Nanobody replacements against a YopX domain protein

The target is a YopX protein domain-containing protein from Eubacteriales.

Target sequence: MKQNKCTTTMPLDKTRIWIDFNELCALAKADEAPIYLFSQTDITNDSDGNDITIYDGMEVSVFDDDYDACDLPDALLADGIIVRNFLDQYPNVKWLIRLVKHKKNYKSGDEYVYWMSDL

Starting nanobody, numbered sequentially along the chain: QVQLQESGGGLVQPGGSLRLSCAASGRISSKYTMSWFRQAPGKEREFVAVALRTSGSRFYADSVQGRFTVSRDDAKNTVYLQMNSLKPEDTAVYYCAILDARYLDPDGFYWGQGTQVTVSS

Backbone model:
Amino acid sequence: MKQNKCTTTMPLDKTRIWIDFNELCALAKADEAPIYLFSQTDITNDSDGNDITIYDGMEVSVFDDDYDACDLPDALLADGIIVRNFLDQYPNVKWLIRLVKHKKNYKSGDEYVYWMSDL
Amino acid sequence: QVQLQESGGGLVQPGGSLRLSCAASGRISSKYTMSWFRQAPGKEREFVAVALRTSGSRFYADSVQGRFTVSRDDAKNTVYLQMNSLKPEDTAVYYCAILDARYLDPDGFYWGQGTQVTVSS
């Protein structure tokens, strides 16, 4: 049996909610945080398959599937906040996710990152 | 690093058309978004358009809705901006920008150097 086949069995660091990082729809005005289209309903499911009821201001841990240069699973990880859709051009979308900045490397001034891999 | 190659700017009369292109190459992930912004002299940079990959949705600033069309060629990592019915108010440097979910600039988007569009009689 091959030990190095590419699989989806690499565990996430914790239970997360899936998001499509191809669906960037806006930047937050104050700090240019990325904002993604998320959900048409109040129910989503987590990486363990459980249904989650979402609400305005809910803090969430999120992921999207991805692979490294060797085709091994290497998920994209971030934190975000659920917000009500404020965009006129997507009336059928109820919820957006705004990413949360994390401070890194205080000695070189304020440096902020969104992805857990950048910490 | 990602590299952005913008093209297609120029001088055009009111009512004319231009097509801008921006190709991304180098260090890019499978999850990214490319957008168009513009900056007129003495003004803040403003959003123009984005073409979403998965949904196929297109989002435009109100000032260009109905006149500009954004499209993408995912095989070439290229985004286009077709600008029709150009007005003097569209005069600006147009920037291509990329947000890559894996290989980020810490301040968000990585920006191209821009291409000048001038709409003048």

All structures and binding effects here are computed predictions, so experiments might show something different.

Does R102W strengthen the binding of the starting nanobody, our first template, to the target?

Prediction: No, modelled binding gets weaker. In CDR3, Arg102 forms salt bridges with target Asp66 and Asp74 and rests against Leu76. The mutant has no reliable pose, plausibly because neutral tryptophan cannot pair with those acids. Arg102 stays.

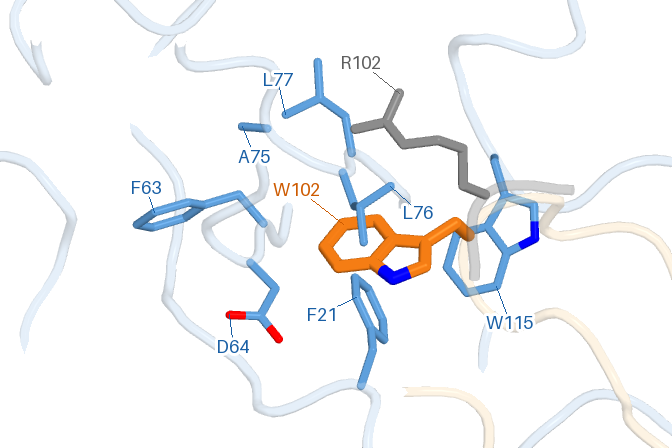
R102W overlaid on the template's pose near target Leu76 and Trp115, with the old side chain gray, the new one orange and target residues blue. In every panel, a dashed line is a polar contact in that particular model; the discussion ignores those that don't recur across predictions.

Can you tell me whether A101P improves or worsens binding?

Prediction: It improves modelled binding, and this mutant becomes the template. Ala101 in CDR3 touches target Phe21 and Trp115, with a backbone hydrogen bond to the latter. Proline gives up that bond and lies against target Leu76 and Trp115, while binder Arg102 gains a hydrogen bond to the target's Tyr67 backbone. Framework Phe37 and Phe47 also reach target Ala30 and Leu27, respectively. The rigid ring may steady a useful loop shape.

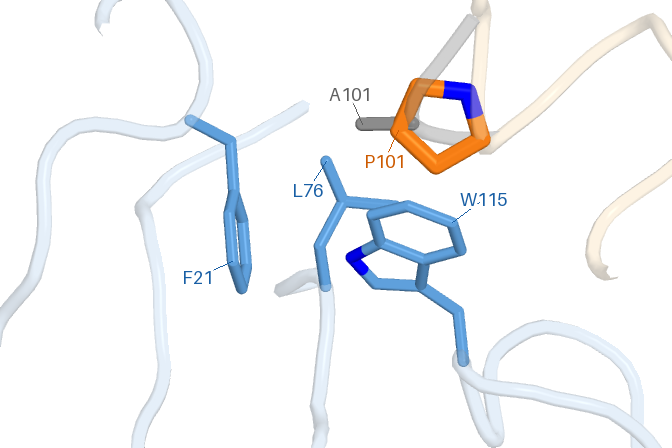
A101P beside target Phe21, Leu76 and Trp115.

Claim: the S57I/F109Y mutant is a better binder than the template. Agree or disagree?

Prediction: Agree, it is expected to bind better, and both replacements are carried forward. Ile57 in CDR2 meets target Tyr90 as serine did, but offers more nonpolar surface. In CDR3, Tyr109 keeps phenylalanine's contact with target Leu24 and loses that with Leu27. Neither replacement can be credited separately.

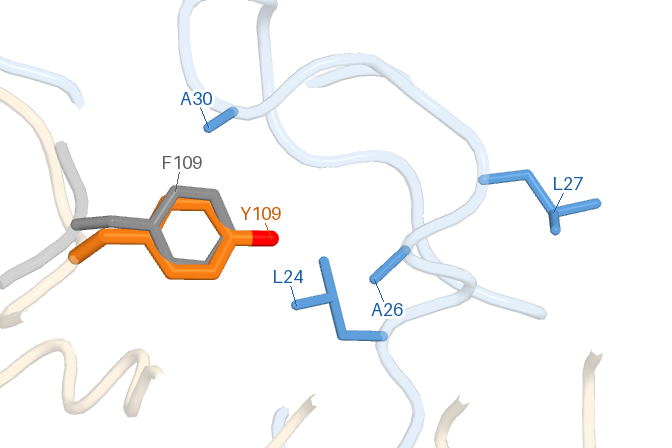
F109Y with target Leu24, Ala26, Leu27 and Ala30.

Relative to the template, would F59L be expected to raise or lower binding?

Prediction: Neither; binding would likely be unchanged, and Phe59 stays. The smaller leucine in CDR2 still touches target Cys25, Gln89 and Tyr90 but misses Leu37 and Leu87. Binder Arg102 also loses hold of target Tyr67. New contacts, from binder Gln65 to target Gln89 and binder Pro106 to target Trp115, may compensate.

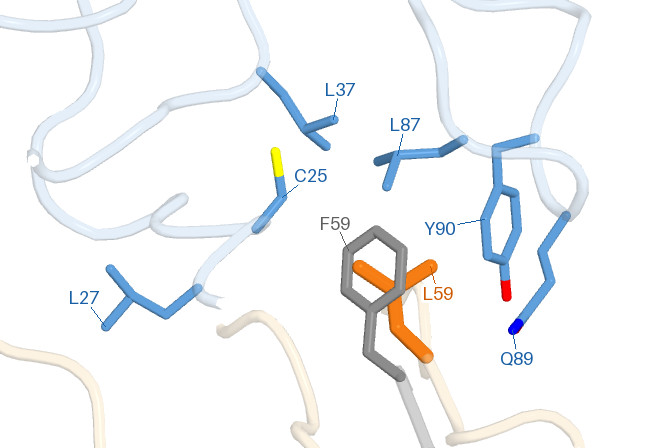
F59L among target Cys25, Leu37, Leu87, Gln89 and Tyr90.

Does K31M strengthen binding to the target?

Prediction: No, computed binding gets much weaker. Lys31 in CDR1 lies along target Phe21, Asp66 and Leu76 and forms a salt bridge with Asp64. Methionine has a similar reach but no charge, and the mutant cannot be placed with confidence. The charge therefore seems important, and lysine is kept.

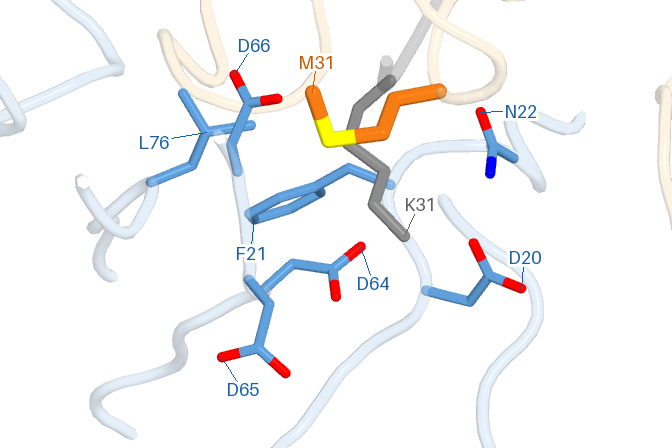
K31M overlaid on the template's pose near target Phe21, Asp64, Asp66 and Leu76.

Can you tell me whether T54S improves or worsens binding?

Prediction: Neither; it looks neutral in the model, so Thr54 remains. Serine preserves this CDR2 position's hydrogen bond to target Asp20, along with its backbone bond and packing with Glu23. Although binder Arg102 no longer leans on target Tyr67, threonine's methyl group appears dispensable when the hydroxyl is retained.

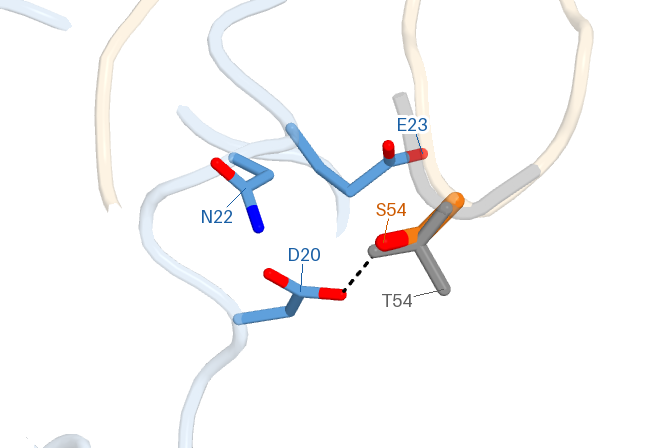
T54S beside target Asp20, Asn22 and Glu23.

Claim: the Y103F mutant binds better than the template. Agree or disagree?

Prediction: Disagree; predicted binding is about equal, and the template stands. Tyr103 in CDR3 only grazes target Tyr67, Asp68 and Ala69, and phenylalanine makes no lasting contact. Packing between binder Arg102 and target Tyr67 lapses here too. A hydroxyl at this fringe of the interface probably contributes little.

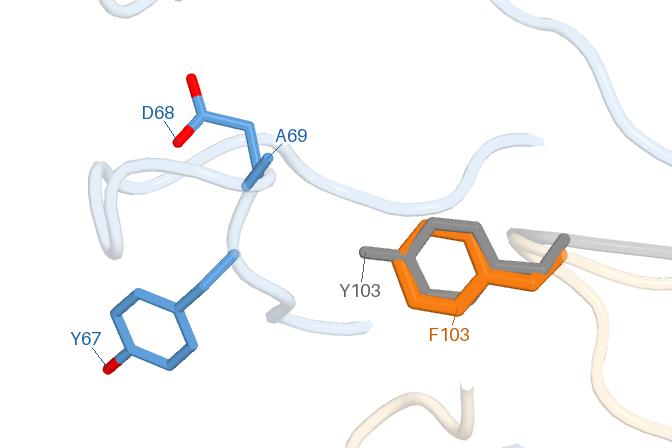
Y103F with target Tyr67, Asp68 and Ala69.

Relative to the template, would L52Y be expected to raise or lower binding?

Prediction: Lower it, most likely by a lot. Leu52 in CDR2 nestles against target Glu23, Leu24 and Leu37. Tyrosine keeps these partners and adds hydrogen bonds to target Tyr90 and the Leu24 and Ala26 backbones. However, binder Phe59 loses target Cys25 and Leu87, and framework Glu44 loses its salt bridge to target Lys29. The larger ring may disturb the surrounding fit, and leucine stays.

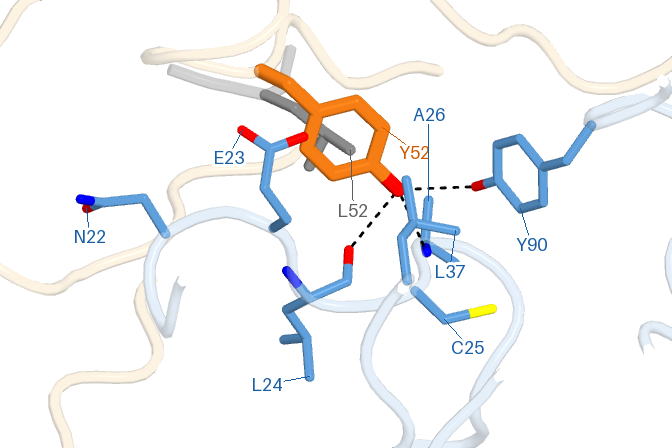
L52Y among target Glu23, Leu24, Ala26, Leu37 and Tyr90.

Does R53G/R102F strengthen the nanobody's binding?

Prediction: No, modelled binding gets far weaker, and neither replacement is kept. Arg53 in CDR2 hydrogen-bonds to target Asn22, while binder Arg102 pairs with target Asp66 and Asp74. Glycine and phenylalanine cannot supply those side-chain interactions, and no dependable pose emerges. Either loss could be responsible.

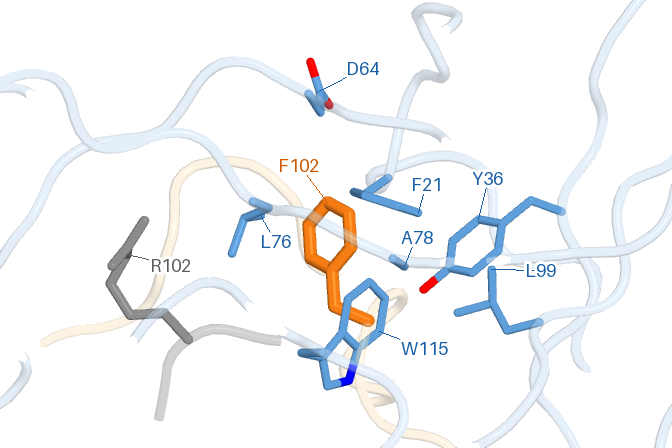
R102F overlaid on the template's pose near target Phe21, Leu76 and Trp115.

Can you tell me whether Y32N/S35R improves or worsens binding?

Prediction: It greatly worsens computed binding, so the template is unchanged. In CDR1, Tyr32 bonds through its backbone to target Asn22, and Ser35 has no stable partner. The mutant docks differently, with Asn32 hydrogen-bonding to target Asp20 and Asp64, and Arg35 to the target's Asn22 backbone. These bonds apparently do not make up for leaving the original arrangement.

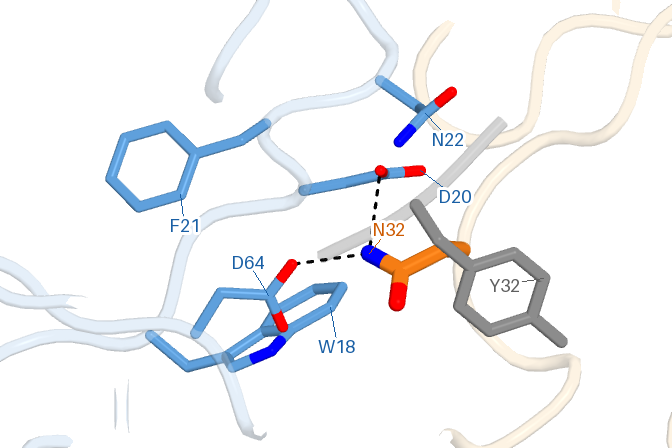
Y32N near target Asp20, Asn22 and Asp64, with the template overlaid on the mutant's pose.

Claim: the L52F/P101L mutant is a better binder than the template. Agree or disagree?

Prediction: Disagree; it is predicted to bind far worse and is dropped. Binder Leu52 fits against target Glu23, Leu24 and Leu37, and binder Pro101 against target Leu76 and Trp115. An aromatic ring may crowd the first site, or losing proline may loosen CDR3, but without a trustworthy pose the cause remains open.

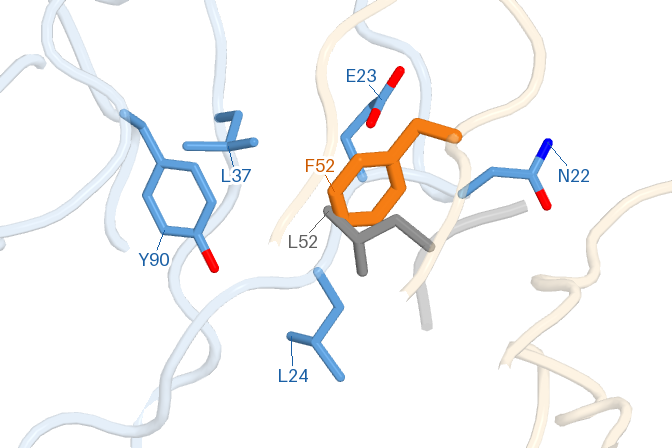
L52F with target Glu23, Leu24, Leu37 and Tyr90.

Relative to the template, would V50P be expected to raise or lower binding?

Prediction: Lower it sharply, most likely. Val50 in CDR2 only brushes target Leu24, so direct contacts do not explain why the mutant lacks a convincing pose. Proline has no backbone amide hydrogen and may distort the strand supporting the loop. Valine is retained.

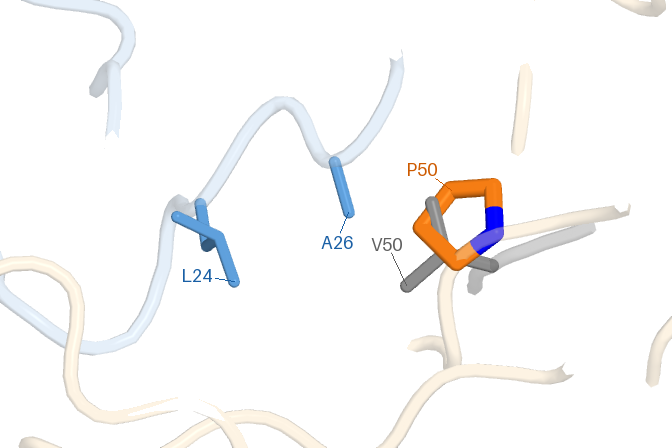
V50P overlaid on the template's pose near target Leu24 and Ala26.

Does S55H strengthen binding to the target?

Prediction: No, predicted binding gets weaker, and Ser55 stays. This CDR2 serine holds target Glu23 through both backbone and side-chain hydrogen bonds, whereas histidine finds no steady partner. Binder Tyr32 and Arg53 also lose contacts with target Asn22, and binder Asp62 approaches the like-charged target Asp88. A small hydroxyl seems to suit this spot better than a ring.

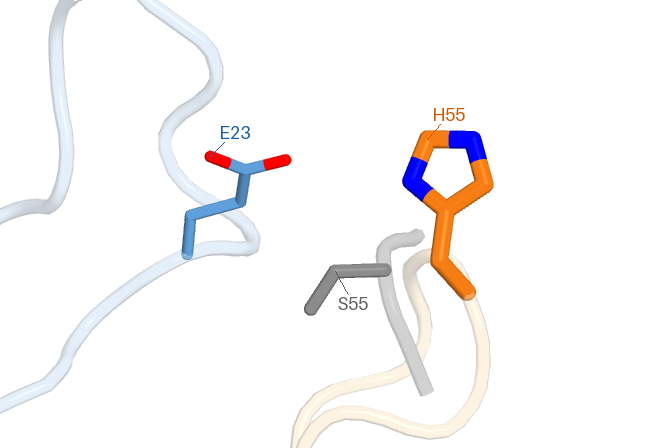
S55H beside target Glu23.

Can you tell me whether L99Y improves or worsens binding?

Prediction: It improves computed binding, and the mutant becomes the template. Tyr99 in CDR3 keeps leucine's contacts with target Leu24, Pro34 and Trp115 and adds a hydrogen bond to Trp115. Elsewhere, binder Gln65 gains target Gln89 while binder Trp111 loses target Ala30. The benefit plausibly comes from adding a polar bond without sacrificing nonpolar packing at this patch.

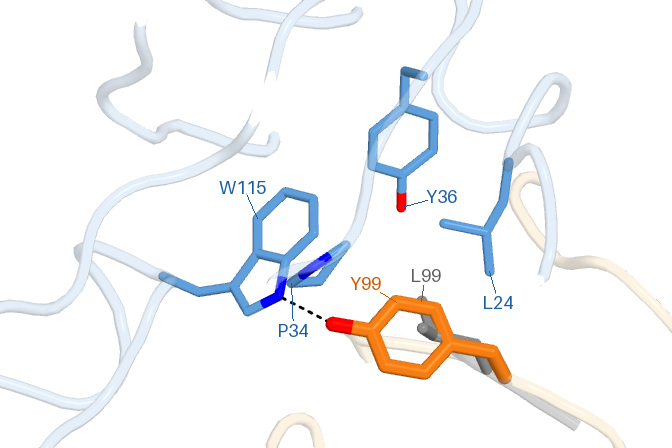
L99Y among target Leu24, Pro34, Tyr36 and Trp115.

Claim: the S30L mutant binds better than the template. Agree or disagree?

Prediction: Disagree; it is expected to bind much worse. Ser30 in CDR1 hydrogen-bonds to target Asp66 and, through its backbone, to Asn22. Leucine would put a larger, greasy group beside the acid, which may explain why no reliable pose is found. Serine stays.

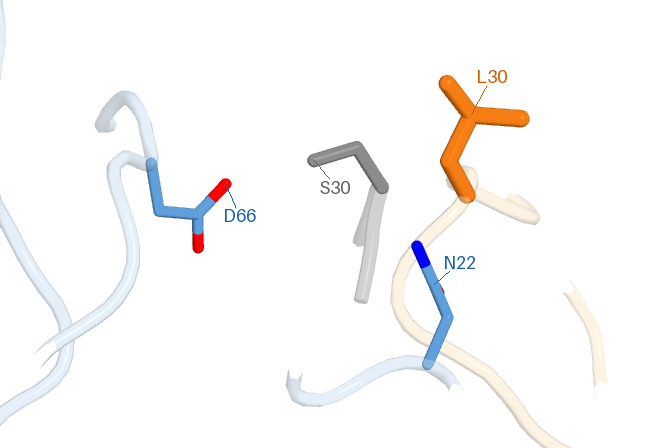
S30L overlaid on the template's pose near target Asn22 and Asp66.

Relative to the template, would K31F be expected to raise or lower binding?

Prediction: Lower it greatly, most likely, so Lys31 remains. Phenylalanine might seem suited to target Phe21 and Leu76, but it cannot replace lysine's salt bridge to target Asp64, and the mutant's placement is uncertain. As with methionine, nonpolar surface appears to be no substitute for charge.

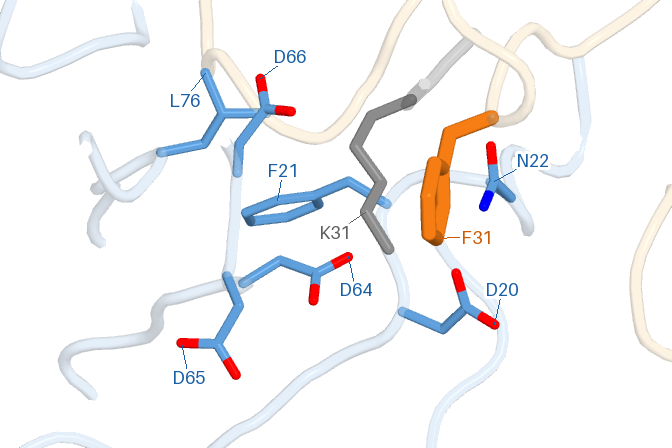
K31F overlaid on the template's pose near target Phe21, Asp64 and Leu76.

Does R53V/R102N strengthen the nanobody's binding?

Prediction: No, modelled binding gets far weaker, and both arginines stay. Binder Val53 still touches target Asn22 but no longer hydrogen-bonds to it. Binder Asn102 offers only a hydrogen bond to target Asp66, giving up the salt bridges to Asp66 and Asp74 and the bonds to the target backbone. Lost charge and reach probably matter, though the effects of the replacements cannot be separated.

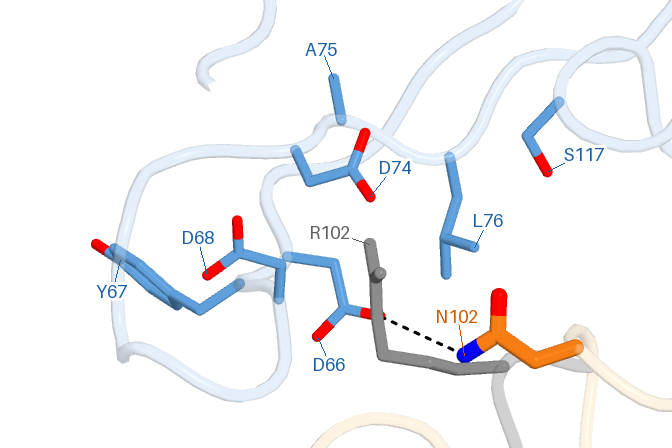
R102N with target Asp66, Tyr67, Asp74 and Leu76.

Can you tell me whether V50D/T54R improves or worsens binding?

Prediction: It worsens predicted binding, and the template stands. Binder Arg54 trades threonine's hydrogen bond to target Asp20 for a salt bridge, while binder Asp50 merely skims target Leu24 and Ala26. Binder Asp107 gains a salt bridge to target Lys101, but binder Tyr32, Thr33 and Arg53 lose hydrogen bonds to target Asn22 or Glu23. Either arginine's bulk or aspartate's charge could be unsettling that network.

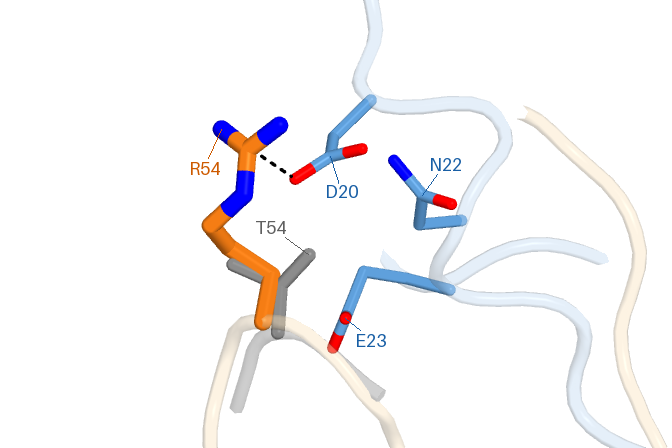
T54R beside target Asp20, Asn22 and Glu23.

Claim: the S35R mutant is a better binder than the template. Agree or disagree?

Prediction: Disagree; it binds far worse in the model and is set aside. Binder Ser35 has no lasting target contact, and arginine scarcely reaches target Leu24. The nanobody shifts, its Thr33 and Arg53 losing hydrogen bonds to target Asn22 and its Phe59 leaving target Leu87. There may be too little room for arginine, which would also fit the Y32N/S35R result.

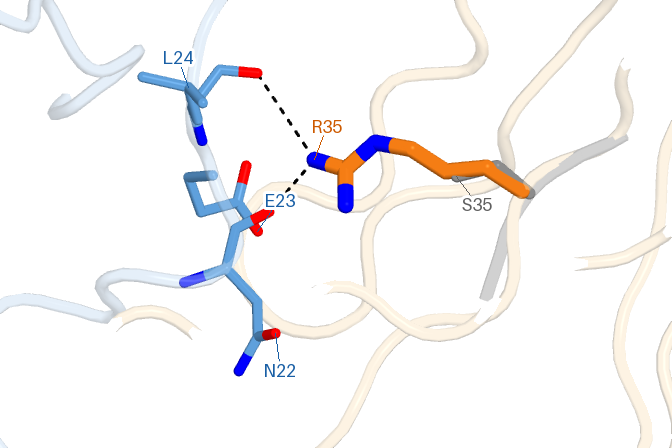
S35R near target Asn22, Glu23 and Leu24, with the template overlaid on the mutant's pose.

The best design overall is S57I/L99Y/A101P/F109Y. It is predicted to bind far better than the starting nanobody, with moderate confidence in its modelled interface.

Final sequence: QVQLQESGGGLVQPGGSLRLSCAASGRISSKYTMSWFRQAPGKEREFVAVALRTSGIRFYADSVQGRFTVSRDDAKNTVYLQMNSLKPEDTAVYYCAIYDPRYLDPDGYYWGQGTQVTVSS

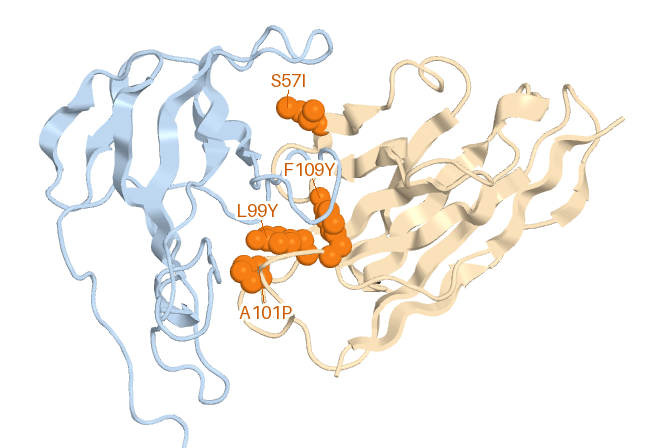
The whole final complex, with the target pale blue, the binder pale orange and side chains that differ from the start as orange spheres.

Against this target, the predictions favor long, positive side chains facing the acidic patch: binder Lys31 for target Asp64, and binder Arg102 for target Asp66 and Asp74. They favor small hydroxyl side chains at binder positions 30, 54 and 55, facing target Asp66, Asp20 and Glu23, respectively, with serine or threonine serving at 54. Binder Tyr32, Thr33 and Arg53 complete the hydrogen bonding around target Asn22.

On the nonpolar surfaces, the favored binder has Tyr99 and Pro101 against target Trp115, Leu52 against target Leu37, and phenylalanine or leucine at 59 against target Tyr90. Binder Ile57 and Tyr109 are supported only as a pair. The predictions argue against removing the charge at binder positions 31 or 102, and against an aromatic ring at 52, bulk at 30 or 55, arginine at 35 and proline at 50.